Interviewer: The target is an MmcQ/YjbR family DNA-binding protein from Porphyromonadaceae: MDLETLRSYSLSLPHATEEMPFGEDILVCKVAGKIFIVIWLGEGEPSISLKCDPDYAEELRDRYEGIQPGYHLNKRHWNSVYVDQLPDPLVTKLIRHSWNRVIAGLSRRRRMELQLEPLPE

The starting nanobody, numbered sequentially: QVQLVESGGGLVQAGGSLRLSCTASGRSFSSDINAWFRQAPGKEREFLATVRFDDESTYYMDSVKGRFTISRDKGKNTVYLQMDSLKPEDTAVYYCTAVDLDDSGTIYWGQGTQVTVSS

Modelled complex:
Amino acid sequence: MDLETLRSYSLSLPHATEEMPFGEDILVCKVAGKIFIVIWLGEGEPSISLKCDPDYAEELRDRYEGIQPGYHLNKRHWNSVYVDQLPDPLVTKLIRHSWNRVIAGLSRRRRMELQLEPLPE
Amino acid sequence: QVQLVESGGGLVQAGGSLRLSCTASGRSFSSDINAWFRQAPGKEREFLATVRFDDESTYYMDSVKGRFTISRDKGKNTVYLQMDSLKPEDTAVYYCTAVDLDDSGTIYWGQGTQVTVSS
Repeated sequence: MDLETLRSYSLSLPHATEEMPFGEDILVCKVAGKIFIVIWLGEGEPSISLKCDPDYAEELRDRYEGIQPGYHLNKRHWNSVYVDQLPDPLVTKLIRHSWNRVIAGLSRRRRMELQLEPLPE
Repeated sequence: QVQLVESGGGLVQAGGSLRLSCTASGRSFSSDINAWFRQAPGKEREFLATVRFDDESTYYMDSVKGRFTISRDKGKNTVYLQMDSLKPEDTAVYYCTAVDLDDSGTIYWGQGTQVTVSS
């Protein structure tokens, strides 16, 4: 999956916005002010960082070489995802999963105000 | 609650050097991305440089590449900006930023430190 497709899909999710707060090398997408995907635009193999349930993250890392612990090895809730090593349907599923995990961390009041409901994964 | 505090600004002659520091305070904070910005009077805030935690990968805007160096002290939760070959156009308020993805993905900003480069 190329970077334009990753960007477009991420922005298609409810209330998703994009920013490049750290220059041209890093694109972030947010929902309700919280990051749900980091797209790394620098040199090297295309990768993204996604939030993930810790148990599911361990399962994914065991099954797929393209899913690794985040840059910070003690990050239990985020994976590095090397998108060219994975089927596109899995990548889009993991993006929806990350968005769902982020909104689950919002208060109930905040979710109701923004009419945010979990997406089918 | 995380508070970022910049220090090391001041007055320096053109061609000189300064080292800015940014320390997170208030609680344990494990930054994944750090960056430096600046804002000159009457101008928009400008991104300068970023560094990632584990691999220390860096990115620099062309206006500062080769003159500025961003680095981290992982043990002190501190990020630095070494500024060499300073020019009058580098005069600005300098801000650090930090993100801990495990927290909330919030981008934290410091209060800023003034750098003034005289000709």

Designer: All structures and binding effects here are computed predictions, not laboratory measurements.

Interviewer: The binder's Gly105, in CDR3, grazes target Ile35. How would a variant with glycine 105 to leucine fare?

Designer: Likely far worse than the start, which remains the baseline. No reliable pose emerges, so contacts can't explain why.

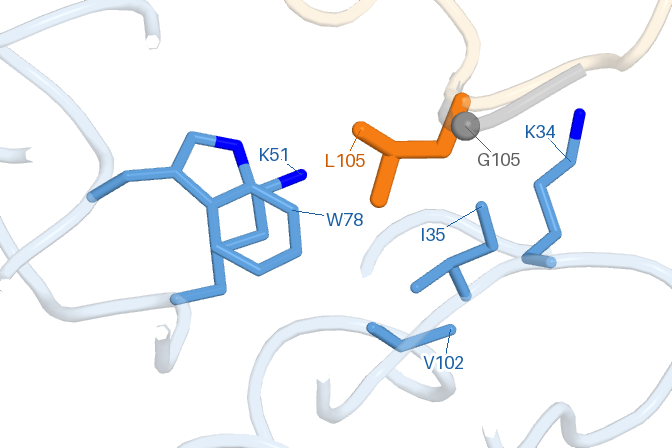
Glycine 105 to leucine near target Ile35 and Trp78, with the old side chain gray, the new orange and target residues blue. These views use one predicted model apiece and draw its polar contacts as dashes; the description keeps to bonds found in a majority of the models.

Interviewer: Leu101 in CDR3 rests against target Ile35, Val38 and Trp78. How does leucine 101 to phenylalanine stack up?

Designer: Ahead in the prediction, so it becomes the baseline. The pose shifts, and Phe101 keeps those partners, adding target Leu73 and a backbone hydrogen bond to Trp78. The ring probably fills this hydrophobic pocket better.

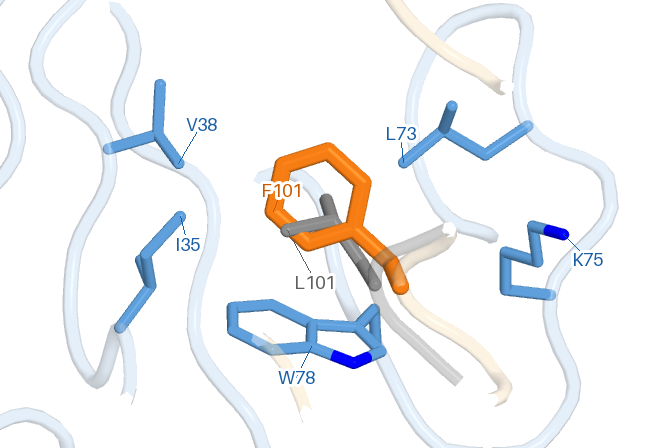
Leucine 101 to phenylalanine, with target Ile35, Val38, Leu73 and Trp78.

Interviewer: Ile33 in CDR1 touches target Phe22, and Asp102 in CDR3 pairs with target Lys75. Do isoleucine 33 to phenylalanine and aspartate 102 to glutamate impair binding?

Designer: Yes, as modelled. Phe33 reaches further, to target Ile26, Trp40, His72 and Leu73, while Glu102 trades its salt bridge for a hydrogen bond to target Asn74. The binder's Arg52 also loses its salt bridge. Lost charge pairing may matter, but neither change is isolated.

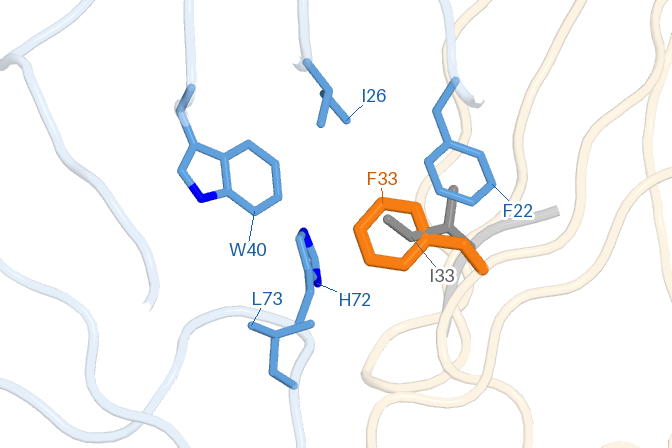
Isoleucine 33 to phenylalanine, with target Phe22, Trp40 and His72.

Interviewer: In CDR3, Ala98 skims target Phe22, and Gly105 now hydrogen-bonds to target Ile35, backbone to backbone. Evaluate alanine 98 to threonine with glycine 105 to threonine.

Designer: A worse predicted binder. Thr98 remains peripheral, while Thr105 adds a hydrogen bond to Ile35 and packs against it and target Trp78. The binder's Phe53 leaves target His72 and Leu73, perhaps offsetting those gains.

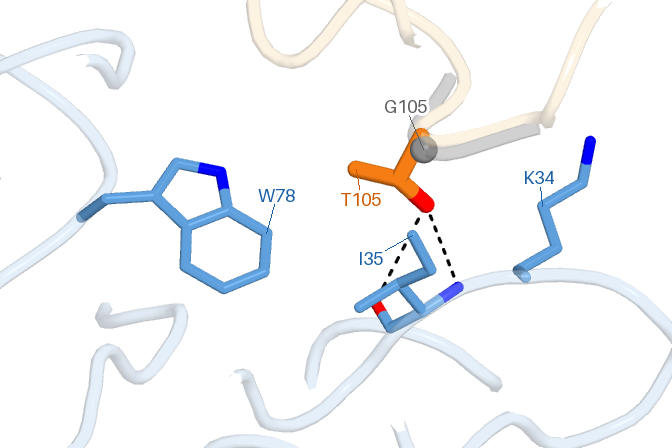
Glycine 105 to threonine, with target Lys34, Ile35 and Trp78.

Interviewer: Arg52 in CDR2 salt-bridges target Asp25 and touches Ile26, while Phe101 occupies its pocket. Do arginine 52 to phenylalanine and phenylalanine 101 to valine affect binding?

Designer: Yes, they're predicted to weaken it. Phe52 gives up the salt bridge and lies against target Ile26, Trp40 and His72. Val101 keeps the backbone bond but packs only against target Leu73, suggesting an underfilled pocket.

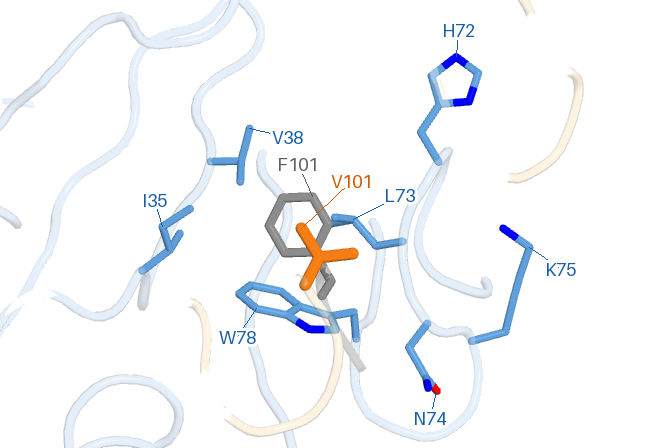
Phenylalanine 101 to valine, with target Ile35, Val38, Leu73 and Trp78.

Interviewer: Ile107 in CDR3 contacts target Pro21, Phe22 and Ile35. Sort isoleucine 107 to valine: stronger, weaker or unchanged?

Designer: Stronger, by prediction, and it's carried forward. Val107 keeps the same partners, and the binder's framework Trp109 gains a hydrogen bond to target Glu19. The smaller side chain may let that stretch settle closer.

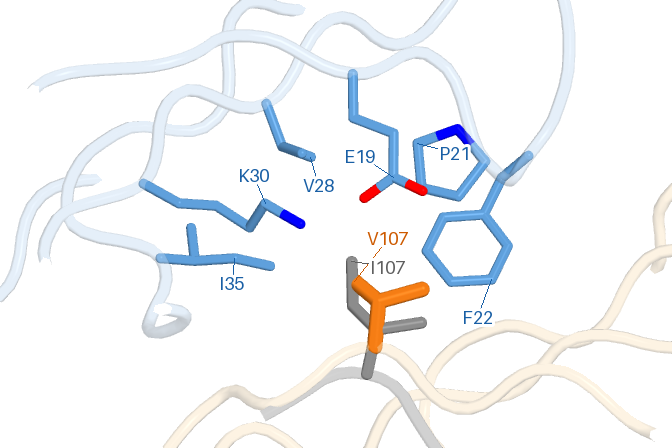
Isoleucine 107 to valine, with target Glu19, Pro21, Phe22 and Ile35.

Interviewer: Arg52 still pairs with target Asp25, and Thr106 in CDR3 hydrogen-bonds to target Lys34. How would arginine 52 to phenylalanine fare with threonine 106 to tyrosine?

Designer: Likely better, and both join the baseline. Phe52 again meets target Ile26, Trp40 and His72, while Tyr106 lies along target Gly33 and Lys34. The binder's Thr50 and Asp54 gain hydrogen bonds to the target backbone. Either ring could be helping, and Val101 now looks the likelier cause of the earlier setback.

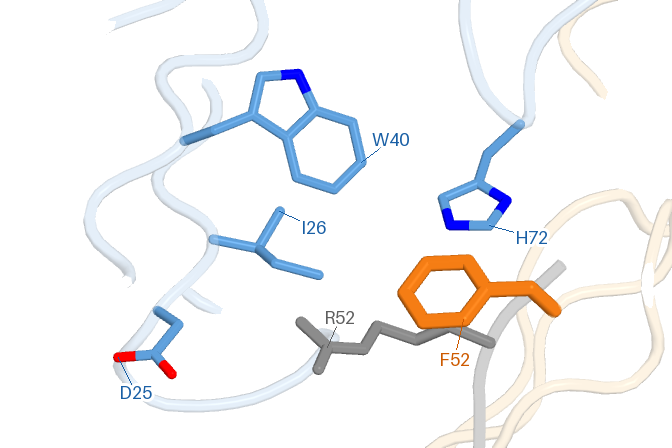
Arginine 52 to phenylalanine, with target Asp25, Ile26, Trp40 and His72.

Interviewer: Ser104 in CDR3 leans on target Lys34. How does serine 104 to asparagine compare?

Designer: Roughly level in the model, so the baseline stands. Asn104 makes the same contact, apparently just exchanging one small polar group for another.

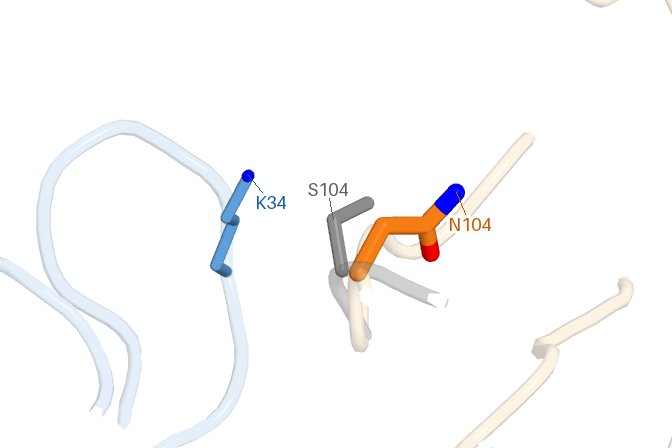
Serine 104 to asparagine, with target Lys34.

Interviewer: Phe101 sits among target Ile35, Val38, Leu73 and Trp78. Does phenylalanine 101 to tryptophan impair binding?

Designer: Yes, the prediction is worse. Trp101 loses the pocket and merely brushes target Asn74, which the binder's Asp102 lets go of. The double ring is probably too large.

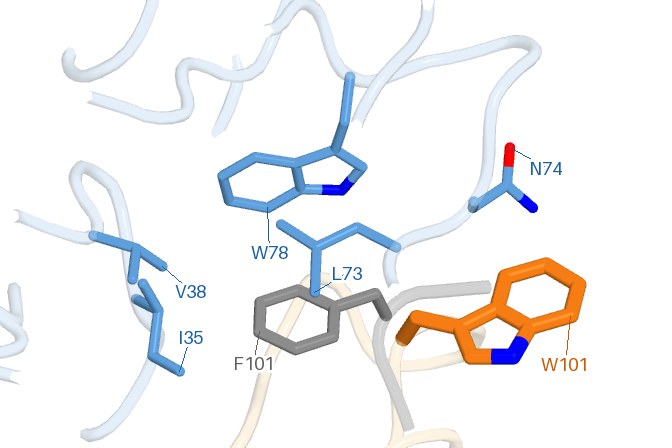
Phenylalanine 101 to tryptophan, with target Ile35, Val38, Leu73, Asn74 and Trp78.

Interviewer: Asn34 in CDR1 hardly reaches target Phe22, and Gly105 has its backbone bond to target Ile35. Evaluate asparagine 34 to serine with glycine 105 to leucine.

Designer: A better predicted binder, and the new baseline. Ser34 stays marginal, while Leu105 keeps the bond and packs against target Lys34 and Trp78. This leucine fared very poorly in the starting design. Perhaps the pose adopted since Phe101 makes room for it, though Ser34 or other intervening changes could contribute.

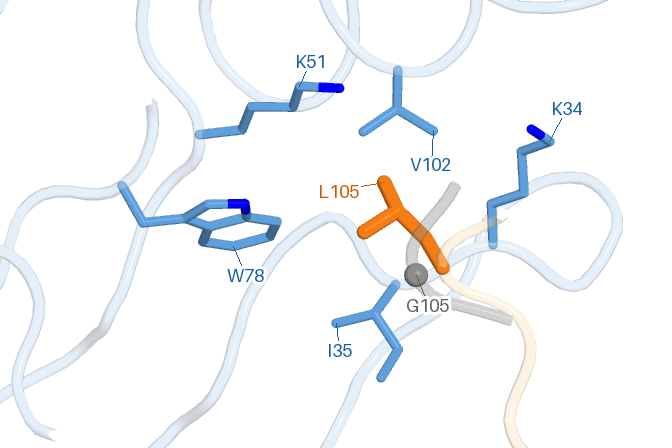
Glycine 105 to leucine, with target Lys34, Ile35 and Trp78.

Interviewer: Tyr106 covers target Gly33 and Lys34. Does tyrosine 106 to glutamate do anything to binding?

Designer: Not really, it's computed to be neutral, and tyrosine stays. Glu106 forms a salt bridge with Lys34, which plausibly just compensates for the lost packing.

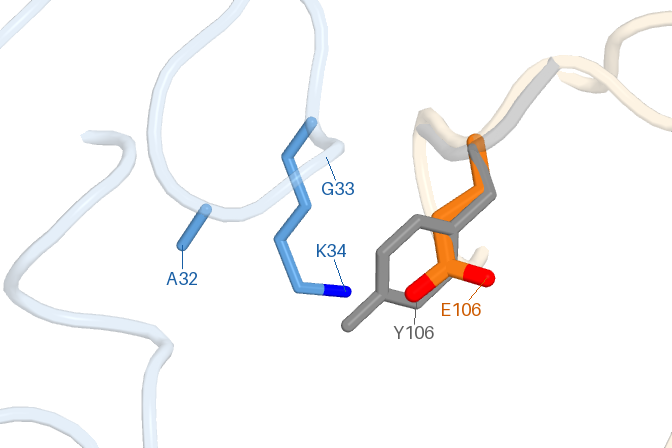
Tyrosine 106 to glutamate, with target Gly33 and Lys34.

Interviewer: Tyr59 in CDR2 grazes target Asp25, and Phe101 holds its pocket. Where do you sort tyrosine 59 to leucine with phenylalanine 101 to tyrosine?

Designer: Under weaker predicted binding. Leu59 only brushes target Ile26, and Tyr101 leaves the pocket, barely reaching target Asn74. Burying a hydroxyl among hydrophobic side chains may be costly, though Leu59 could share the blame.

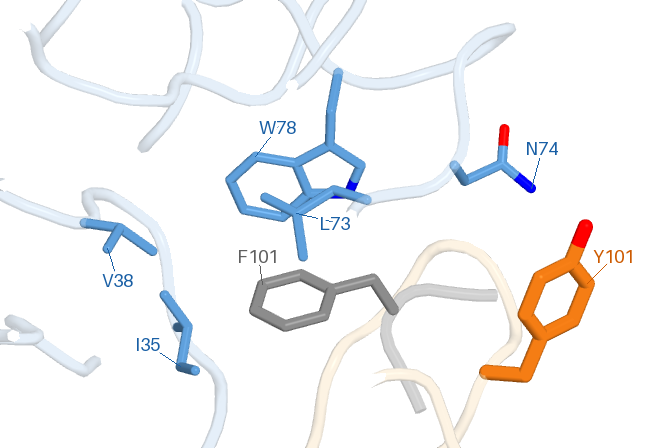
Phenylalanine 101 to tyrosine, with target Ile35, Val38, Leu73, Asn74 and Trp78.

Interviewer: Asp102 touches and hydrogen-bonds to target Asn74. How would aspartate 102 to serine fare?

Designer: Likely on par, so aspartate stays. Ser102 keeps the contact without the bond, while the binder's Asp54 regains a hydrogen bond to the backbone of target His72. The charge seems dispensable here.

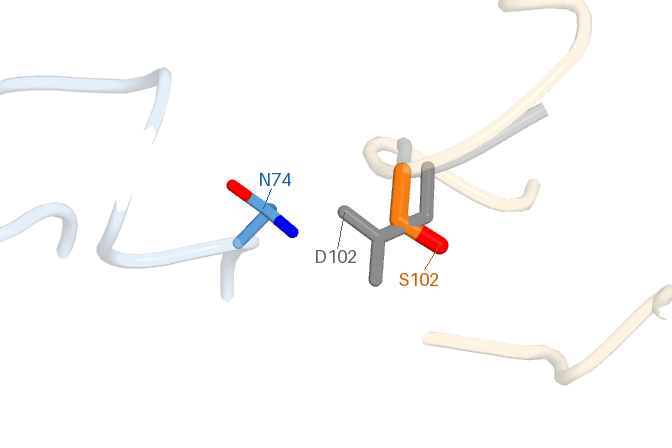
Aspartate 102 to serine, with target Asn74.

Interviewer: With Phe101 in the pocket and Tyr106 on target Gly33 and Lys34, how does phenylalanine 101 to alanine plus tyrosine 106 to isoleucine stack up?

Designer: Behind, in the prediction. Ala101 loses the pocket contacts, and Ile106 retains only Lys34. The binder's Leu105 moves against target Ile35 and Leu73, but probably can't replace the missing ring.

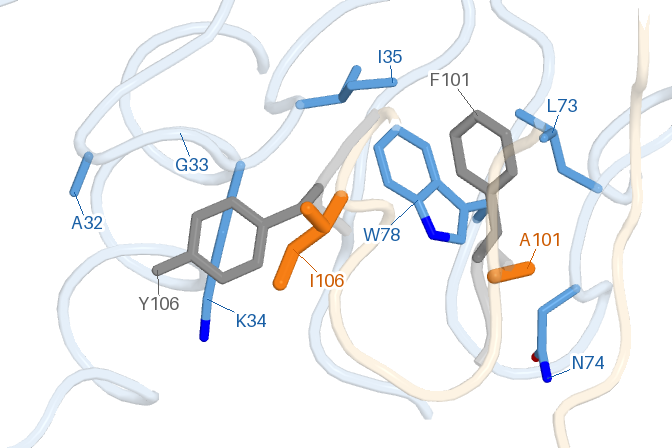
Phenylalanine 101 to alanine and tyrosine 106 to isoleucine, with target Lys34, Ile35, Leu73 and Trp78.

Interviewer: Ala98 still just skims target Phe22. Does alanine 98 to threonine alone impair binding?

Designer: No, predicted binding is preserved, and the baseline holds. Thr98 is equally peripheral. That points toward Thr105 in the earlier pair, although the baseline was different then.

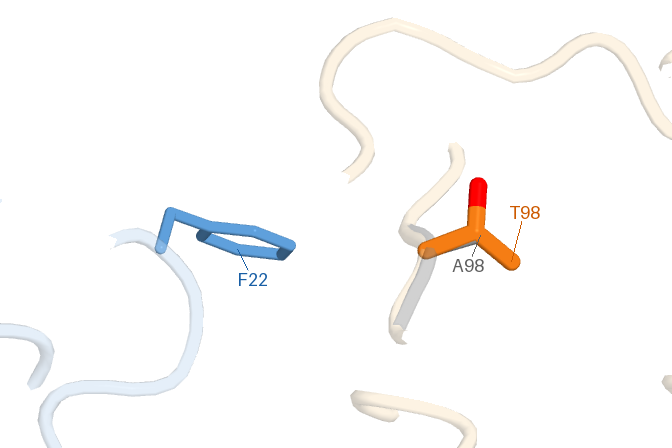
Alanine 98 to threonine, with target Phe22.

Interviewer: Asp32 in CDR1 scarcely touches target His72, and Val99 in CDR3 rests on target Phe22. Evaluate aspartate 32 to tyrosine with valine 99 to alanine.

Designer: A better binder, as modelled, and both are kept. Tyr32 spreads over target His72, Leu73 and Asn74, and Ala99 still contacts Phe22. The binder's Leu105 exchanges target Trp78 for target Lys51 and Val102. The new aromatic packing is a plausible cause, but the two changes aren't separated.

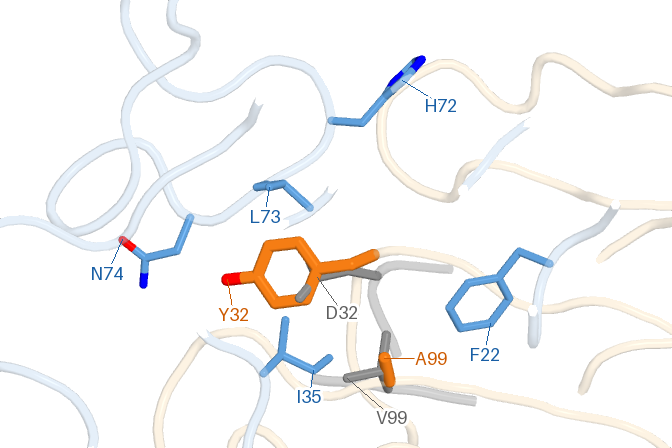
Aspartate 32 to tyrosine and valine 99 to alanine, with target Phe22, His72, Leu73 and Asn74.

Interviewer: Which design is best overall?

Designer: That last variant, with a confidently modelled interface and far better predicted binding than the start: QVQLVESGGGLVQAGGSLRLSCTASGRSFSSYISAWFRQAPGKEREFLATVFFDDESTYYMDSVKGRFTISRDKGKNTVYLQMDSLKPEDTAVYYCTAADFDDSLYVYWGQGTQVTVSS

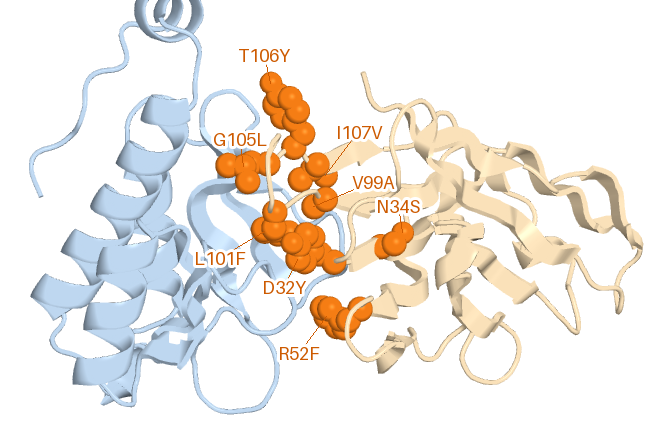
The final complex, with the target pale blue, the binder pale orange and side chains that differ from the start as orange spheres.

Interviewer: What does this target want from a binder?

Designer: The predictions favor well-fitted hydrophobic packing, above all phenylalanine at binder position 101, among target Ile35, Val38, Leu73 and Trp78. Leucine does less well there, and every variant with valine, alanine, tyrosine or tryptophan falls behind.

They also favor aromatic rings at binder positions 32 and 52, flanking target His72, though each arrives with another change. Around target Pro21 and Phe22, the binder's compact Ile33, Ala35, Ala99 and Val107 work alongside framework Phe37 and Phe47. Position 105 bonds to the backbone of target Ile35 and takes leucine only in the later setting. Position 106 accepts tyrosine or glutamate against target Lys34, while 98, 102 and 104 tolerate the small polar substitutes tried.

Avoid disturbing the fit at 101, and avoid assuming that extra contacts or salt bridges will improve predicted binding.